Q: What is the target?

A: The S23 ribosomal protein from Veillonellaceae, or possibly one domain of it.

Q: Here is its sequence: MNYRRMIVWQKAMQLIDMTYDVVWRLPSEELYALSSQMRRAVVSIASNIAEGTGRGTDKDLRHFMTIARGSATELETQFLICLRLHYMTAEEIRPCMLLLDEIRRMLTILSIRGKA

And the starting nanobody: QVQLQESGGGLVQAGGSLRLSCAASGGTISSYSMGWFRQAPGKEREFVAASSRYTGLGYYADSVRGRFTISRDNAKNTVYLEMNSLKPEDTAVYYCAATLAKSRGRLYPENYLFWGQGTQVTVSS

Structure prediction before any mutation:
């Protein structure tokens, strides 16, 4: 319930929709390679956000937000691989990269919540 | 309720080009993924192209990939299909449609909520 009202979780769900669009464009030889890895990474972002709020402590929240941020960095690299291998143009990938960067900034804030 | 109207069809020689337009009213196309389908005589309606509401990315049937381009202009509330290198087998009635379906659900006509009345494209050899 609480995680579903979080802006970062809602944006992570939106990123899932966008990432699956990108994955659909990848060549079939990537089905069990880059495509599979990208699907796992983007799902992991949303899943770890939810997990962190379900544990009920600030320490657990910070822990799972850190894990989610790691998955966001992994996915960023995977989008850059798509660009490098010419599967996508910079213009095509830009909306995903902008949303991902926004999510990563929110996760950074949440990964230090309550320490000060 | 969204209403869709196709235009731009006609007769063209093989190797030629056409641009189809699909004007929307009663709602905005930005709320939907938009698709083009076609139906030749005696055949089932088949997927041609779609444009994602989330990314704007175009998706194409294998038979048209590299020759057709879907695009949208949200300000004009219009979707386009640019058809190049036309072949006689592209001859069909072309339909514009709108869906809330995601991902591969956009391939299936049963997932589309609103349909245009169609425009005829005839490619002569």
């Amino acid at each position: 319930m609480n995680y579903r009202r979080m802006i970062v979780w809602q944006k992570a769900m939106q990123l899932i929709d966008m990432t699956y669009d990108v994955v659909w464009r990848l060549p079939s030889e990537e089905l069990y390679a880059l495509s599979s890895q990208m699907r796992r990474a983007v799902v992991s972002i949303a899943s770890n956000i939810a997990e962190g709020t379900g544990r009920g402590t600030d320490k657990d929240l910070r822990h799972f937000m850190t894990i989610a941020r790691g998955s966001a960095t992994e996915l960023e690299t995977q989008f850059l691989i798509c660009l490098r291998l010419h599967y996508m143009t910079a213009e095509e990938i830009r909306p995903c990269m902008l949303l991902l960067d926004e999510i990563r900034r929110m996760l950074t804030i949440l990964s230090i919540r309550g320490k000060a | 309720q969204v209403q869709l109207q196709e235009s731009g069809g006609g007769l063209v020689q093989a190797g030629g080009s056409l641009r189809l337009s699909c004007a929307a009213s009663g709602g905005t196309i930005s709320s939907y993924s938009m698709g083009w389908f076609r139906q030749a005589p005696g055949k089932e309606r088949e997927f041609v192209a779609a444009s994602s509401r989330y990314t704007g990315l175009g998706y194409y049937a294998d038979s048209v990939r590299g020759r057709f381009t879907i695009s949208r202009d949200n300000a004009k509330n219009t979707v386009y299909l640019e058809m190049n290198s036309l072949k006689p087998e592209d001859t069909a009635v072309y339909y514009c449609a709108a869906t809330l379906a995601k991902s591969r659900g956009r391939l299936y006509p049963e997932n589309y909520l609103f349909w245009g009345q169609g425009t005829q494209v005839t490619v002569s050899s």

Where is the site?

A: Mainly on a helical stretch bearing target Q14, D17, M18, Y20, D21, V22, W24 and R25, with helical E92, P95 and C96 and loop residue M88 alongside. Numbering is sequential along each chain, not by antibody convention. All structures and binding effects here are computed, not measured. Substitutions are in the nanobody, and each mutant is compared with the template, the best design so far.

Q: Is S52N/Y54W/L107G predicted to bind more strongly or more weakly than the starting template?

A: More weakly, with no reliable placement on the target. In CDR2, S52 hydrogen-bonds to target D21 and Y54 lies against D17 and M18; in CDR3, L107 rests on target W24. Added bulk or the missing leucine side chain could be responsible.

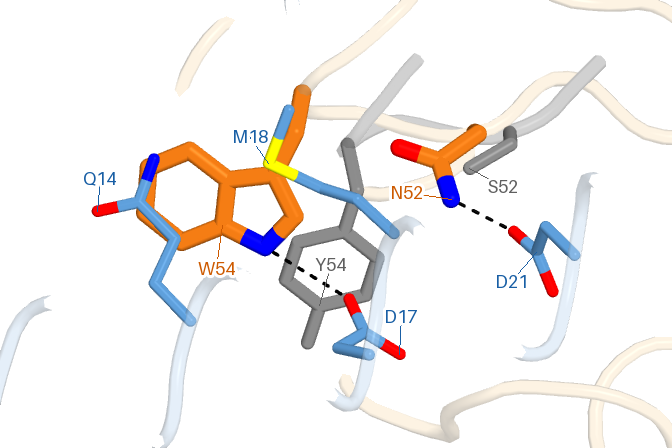
Y54W and S52N near target D17, M18 and D21, with old side chains gray, new ones orange and target residues blue. In every panel, a dashed line is a polar contact in that particular model; a bond that most other predictions lack is treated as absent in the text.

Q: True or false: S103Y is predicted to loosen binding.

A: False; it is predicted to tighten it, and becomes the template. CDR3's S103 only grazes target W24, whereas tyrosine lies against both Y20 and W24. Its broad ring probably covers aromatic surface that serine leaves exposed.

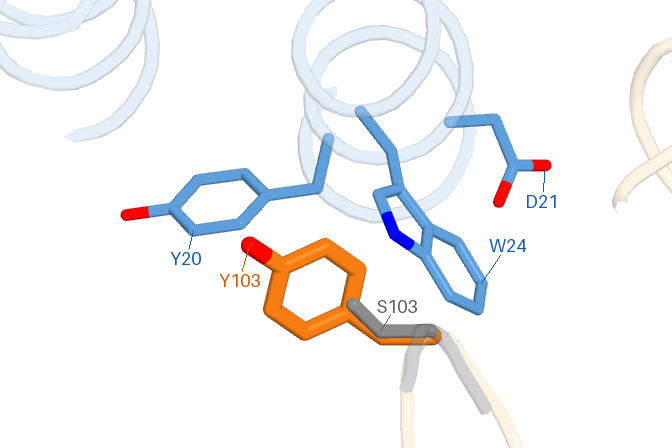
S103Y beside target Y20, D21 and W24.

Q: Is L57H/Y59N likely to strengthen binding?

A: No, the prediction is weaker. CDR2's L57 nestles among target D21, V22, R25, M88 and E92; histidine loses D21 and V22. Y59 touches target D21, W24 and R25 and hydrogen-bonds to D21's backbone; asparagine keeps only W24. Binder T55 also loses D21, and R104 loses W24, so these more polar side chains may unsettle the wider fit.

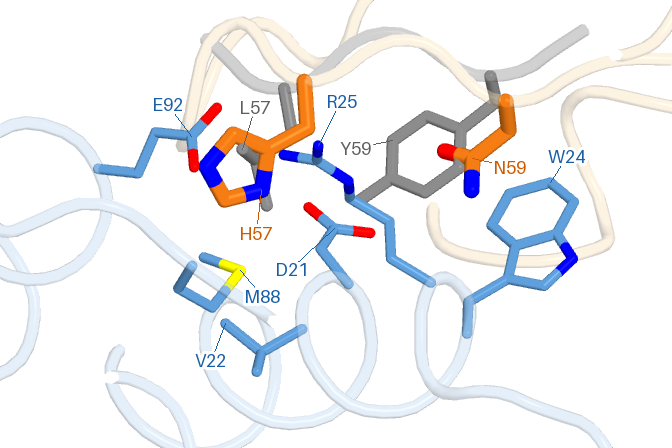
L57H and Y59N among target D21, V22, W24, R25, M88 and E92.

Q: Would I regret ordering Y59T?

A: Probably; predicted binding gets worse. Threonine retains target W24 but gives up R25 and D21, including the backbone hydrogen bond. It seems too short to span what the ring spans.

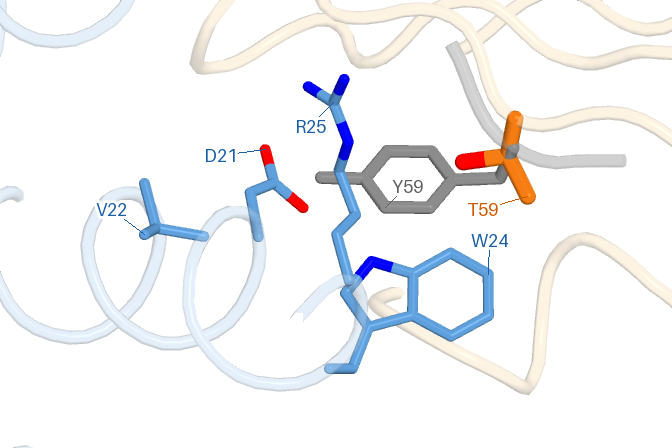
Y59T beside target D21, W24 and R25.

Q: Which describes L57V/Y103L in the predictions: stronger or weaker?

A: Far weaker, with no dependable binding arrangement. Valine shortens the reach toward target V22 and M88, and leucine removes the ring against Y20 and W24. Staying hydrophobic is apparently not enough, though either change could dominate.

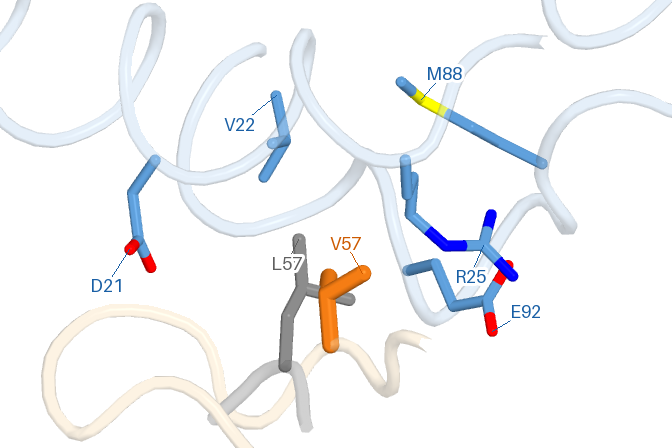
L57V near target V22, R25, M88 and E92.

Q: True or false: S52R/Y54L should bind less tightly.

A: True, far less in the prediction, which cannot settle on a position. Arginine could in principle pair with target D21, but may not fit where little serine makes its hydrogen bond. Y54's contact with target D17 is altered too, so the cause is uncertain.

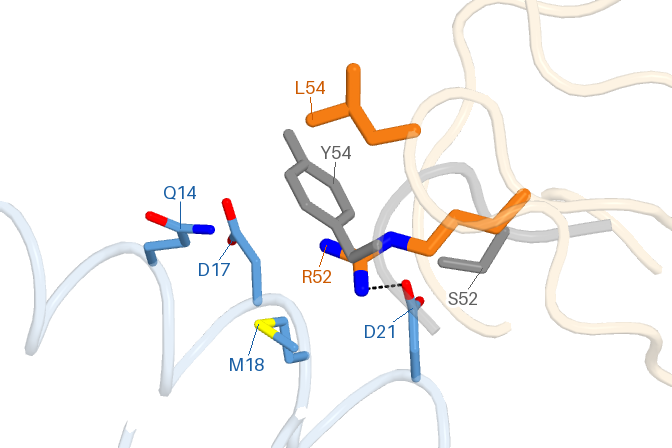
S52R and Y54L near target D17, M18 and D21.

Q: Is Y103S/R106L likely to improve binding?

A: No, it is expected to weaken it. Serine merely brushes target Y20, D21 and W24, undoing the earlier gain. CDR3's R106 trades its salt bridge with D21 for a faint leucine contact with W24, and binder Y59 stops leaning on D21. The salt bridge's own share is unclear.

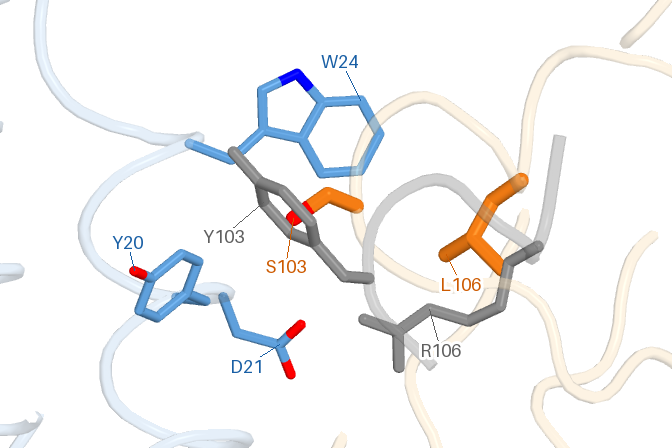
Y103S and R106L beside target Y20, D21 and W24.

Q: Is R104I an order I'd regret?

A: Probably; modelled binding declines. CDR3's R104 lies against target W24, which isoleucine hardly reaches. Arginine's length and flat, charged tip plausibly suit a tryptophan ring better. A new hydrogen bond from binder Y59 to target D21 does not compensate.

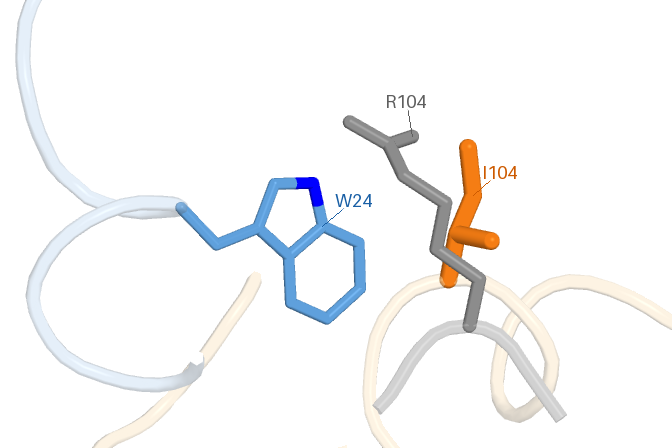
R104I beside target W24.

Q: Does T55N/Y59H come out as a stronger binder or a weaker one?

A: Stronger, as predicted, and it becomes the template. CDR2's T55 touches target M18 and hydrogen-bonds to D21; asparagine meets P95 instead. Histidine preserves tyrosine's contacts with target D21, W24 and R25, backbone hydrogen bond included, suggesting that a ring suits position 59. Binder Y54 gains a hydrogen bond to target D17. Neither substitution can be credited alone.

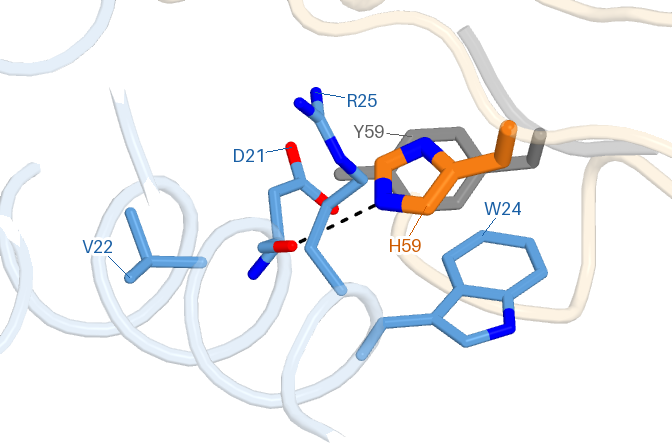
Y59H beside target D21, W24 and R25.

Q: True or false: S52Y/G58P/Y103E lowers predicted affinity.

A: True, greatly, and no credible complex emerges. Tyrosine may crowd S52's spot at target D21. Proline may distort CDR2 where G58's backbone hydrogen-bonds to target R25. Glutamate replaces the ring against Y20 and W24 with a negative charge near acidic D21.

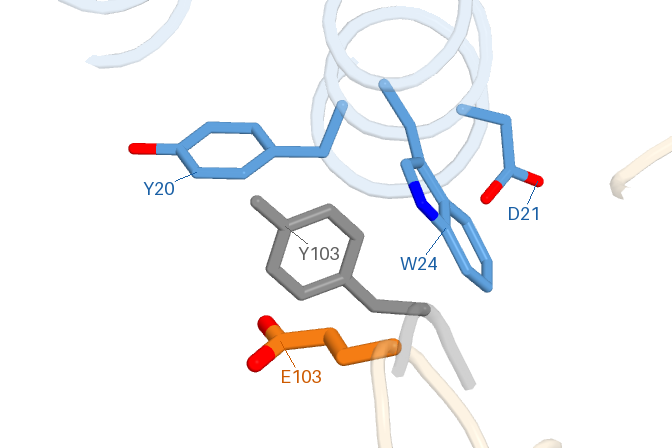
Y103E, laid onto the template's pose, near target Y20, D21 and W24.

Q: Is Y54M/N55T/L100T likely to strengthen binding?

A: Yes, it is predicted to, and becomes the template. Position 54 gives up target D17 and its hydrogen bond, keeps M18 and gains Q14; flexible methionine may mould well to that surface. Restored T55 leaves target P95 and regains M18 and the D21 hydrogen bond. CDR3 position 100 makes no lasting contact either way. The individual contributions are unresolved.

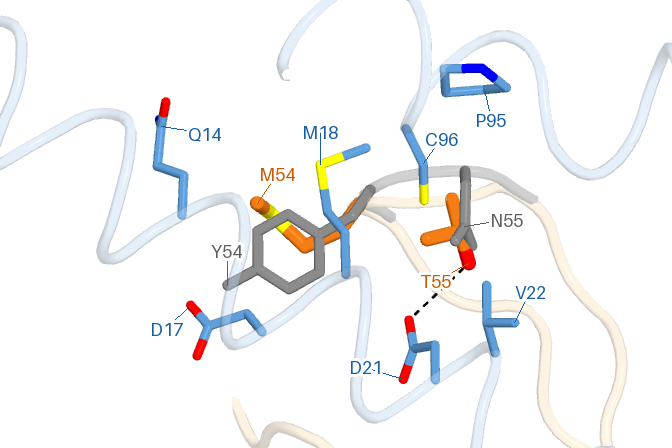
N55T and Y54M near target Q14, D17, M18, D21 and P95.

Q: Would I regret M54L/R106I?

A: Probably; computed binding is far worse. Position 54 shifts from target Q14 and M18 to D17 and D21, and isoleucine rests on W24 in place of the D21 salt bridge. Binder Y103 gains D21 and a hydrogen bond to D17, but L57 loses D21, V22 and M88, suggesting that the nanobody slips.

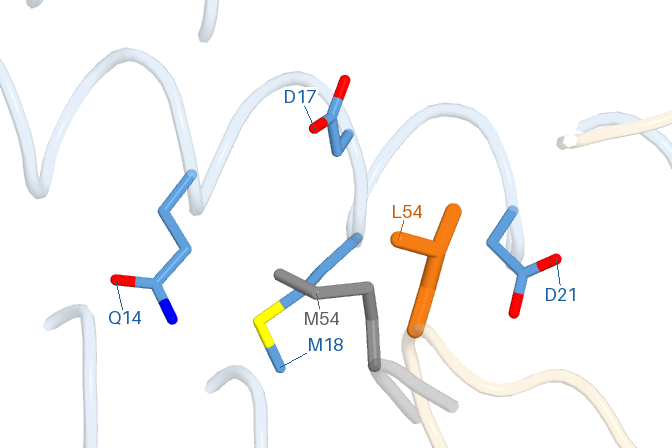
M54L near target Q14, D17, M18 and D21.

Q: Is K102F/Y103G/R106F modelled as stronger or weaker?

A: Much weaker, with no trustworthy docking. CDR3 gives up K102's salt bridge to target D17, R106's to D21, and the ring against Y20 and W24. Phenylalanines cannot complement those acids, and glycine may loosen the loop.

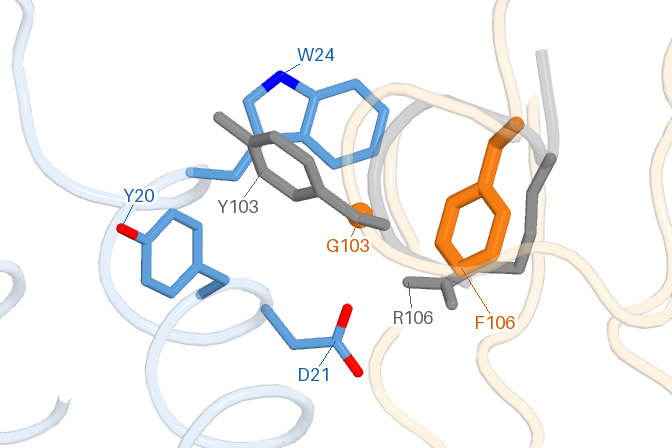
Y103G and R106F near target Y20, D21 and W24.

Q: True or false: L113A is expected to bind less tightly.

A: False; predicted binding is roughly equal, and the template stays. Neither side chain at this CDR3 position touches the target consistently.

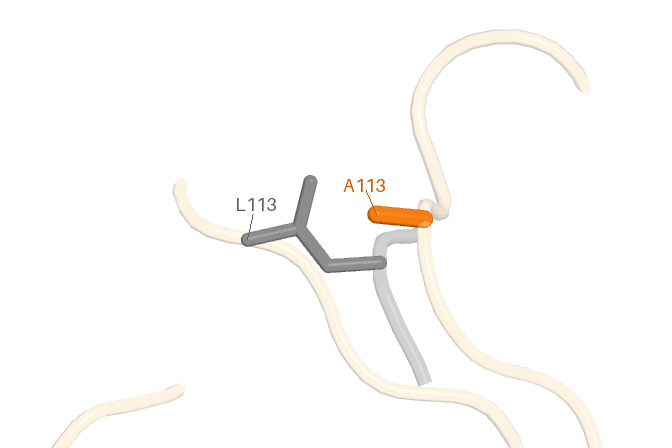
L113A, with no target residue close enough to draw.

Q: Is M54L/L113A likely to improve binding?

A: No, it is predicted to be about neutral, so neither substitution is kept. Leucine holds target M18 while exchanging Q14 for D17, and position 113 stays out of contact. This tolerance points to R106I as the main problem in M54L/R106I and, less directly, to S52R in S52R/Y54L.

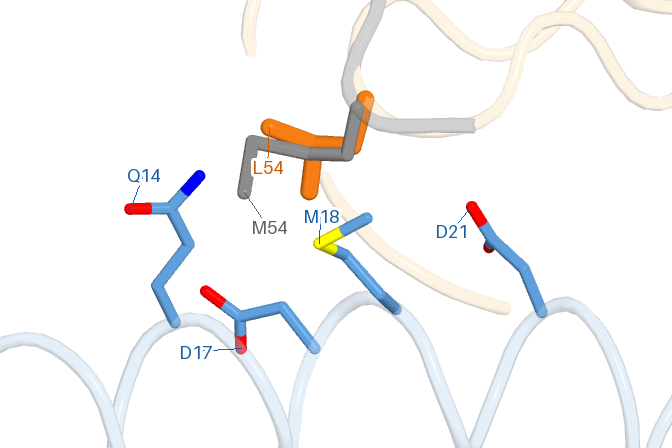
M54L near target Q14, D17, M18 and D21.

Q: Which design is best overall?

A: The one carrying Y54M/Y59H/L100T/S103Y: QVQLQESGGGLVQAGGSLRLSCAASGGTISSYSMGWFRQAPGKEREFVAASSRMTGLGHYADSVRGRFTISRDNAKNTVYLEMNSLKPEDTAVYYCAATTAKYRGRLYPENYLFWGQGTQVTVSS

It is predicted to bind far better than the start, with moderate confidence in its interface. Here H59 retains only its contact with target W24.

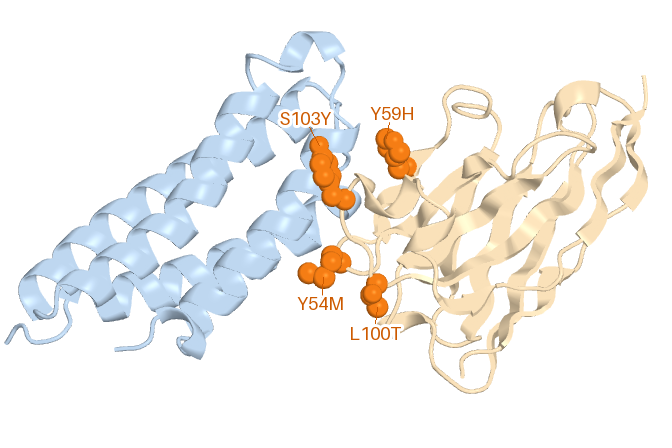
The final complex, target pale blue and binder pale orange, with side chains that differ from the start as orange spheres.

Q: What does this target want from a binder?

A: The predictions favor polar partners for its aspartates: binder S52, T55 and R106 at target D21, and K102 at D17, although N55 also appears in an improved mutant. They favor covering target W24 with Y103, which also reaches Y20, plus R104, L107 and a ring at 59. Binder L57 spans target V22, R25, M88 and E92, and methionine or leucine at 54 suits M18.

They disfavor short side chains at 59, isoleucine at 104 and losing the tyrosine at 103. On evidence from combined substitutions only, they also disfavor enlarging S52, replacing L57, proline at 58, and hydrophobic replacements for K102 or R106.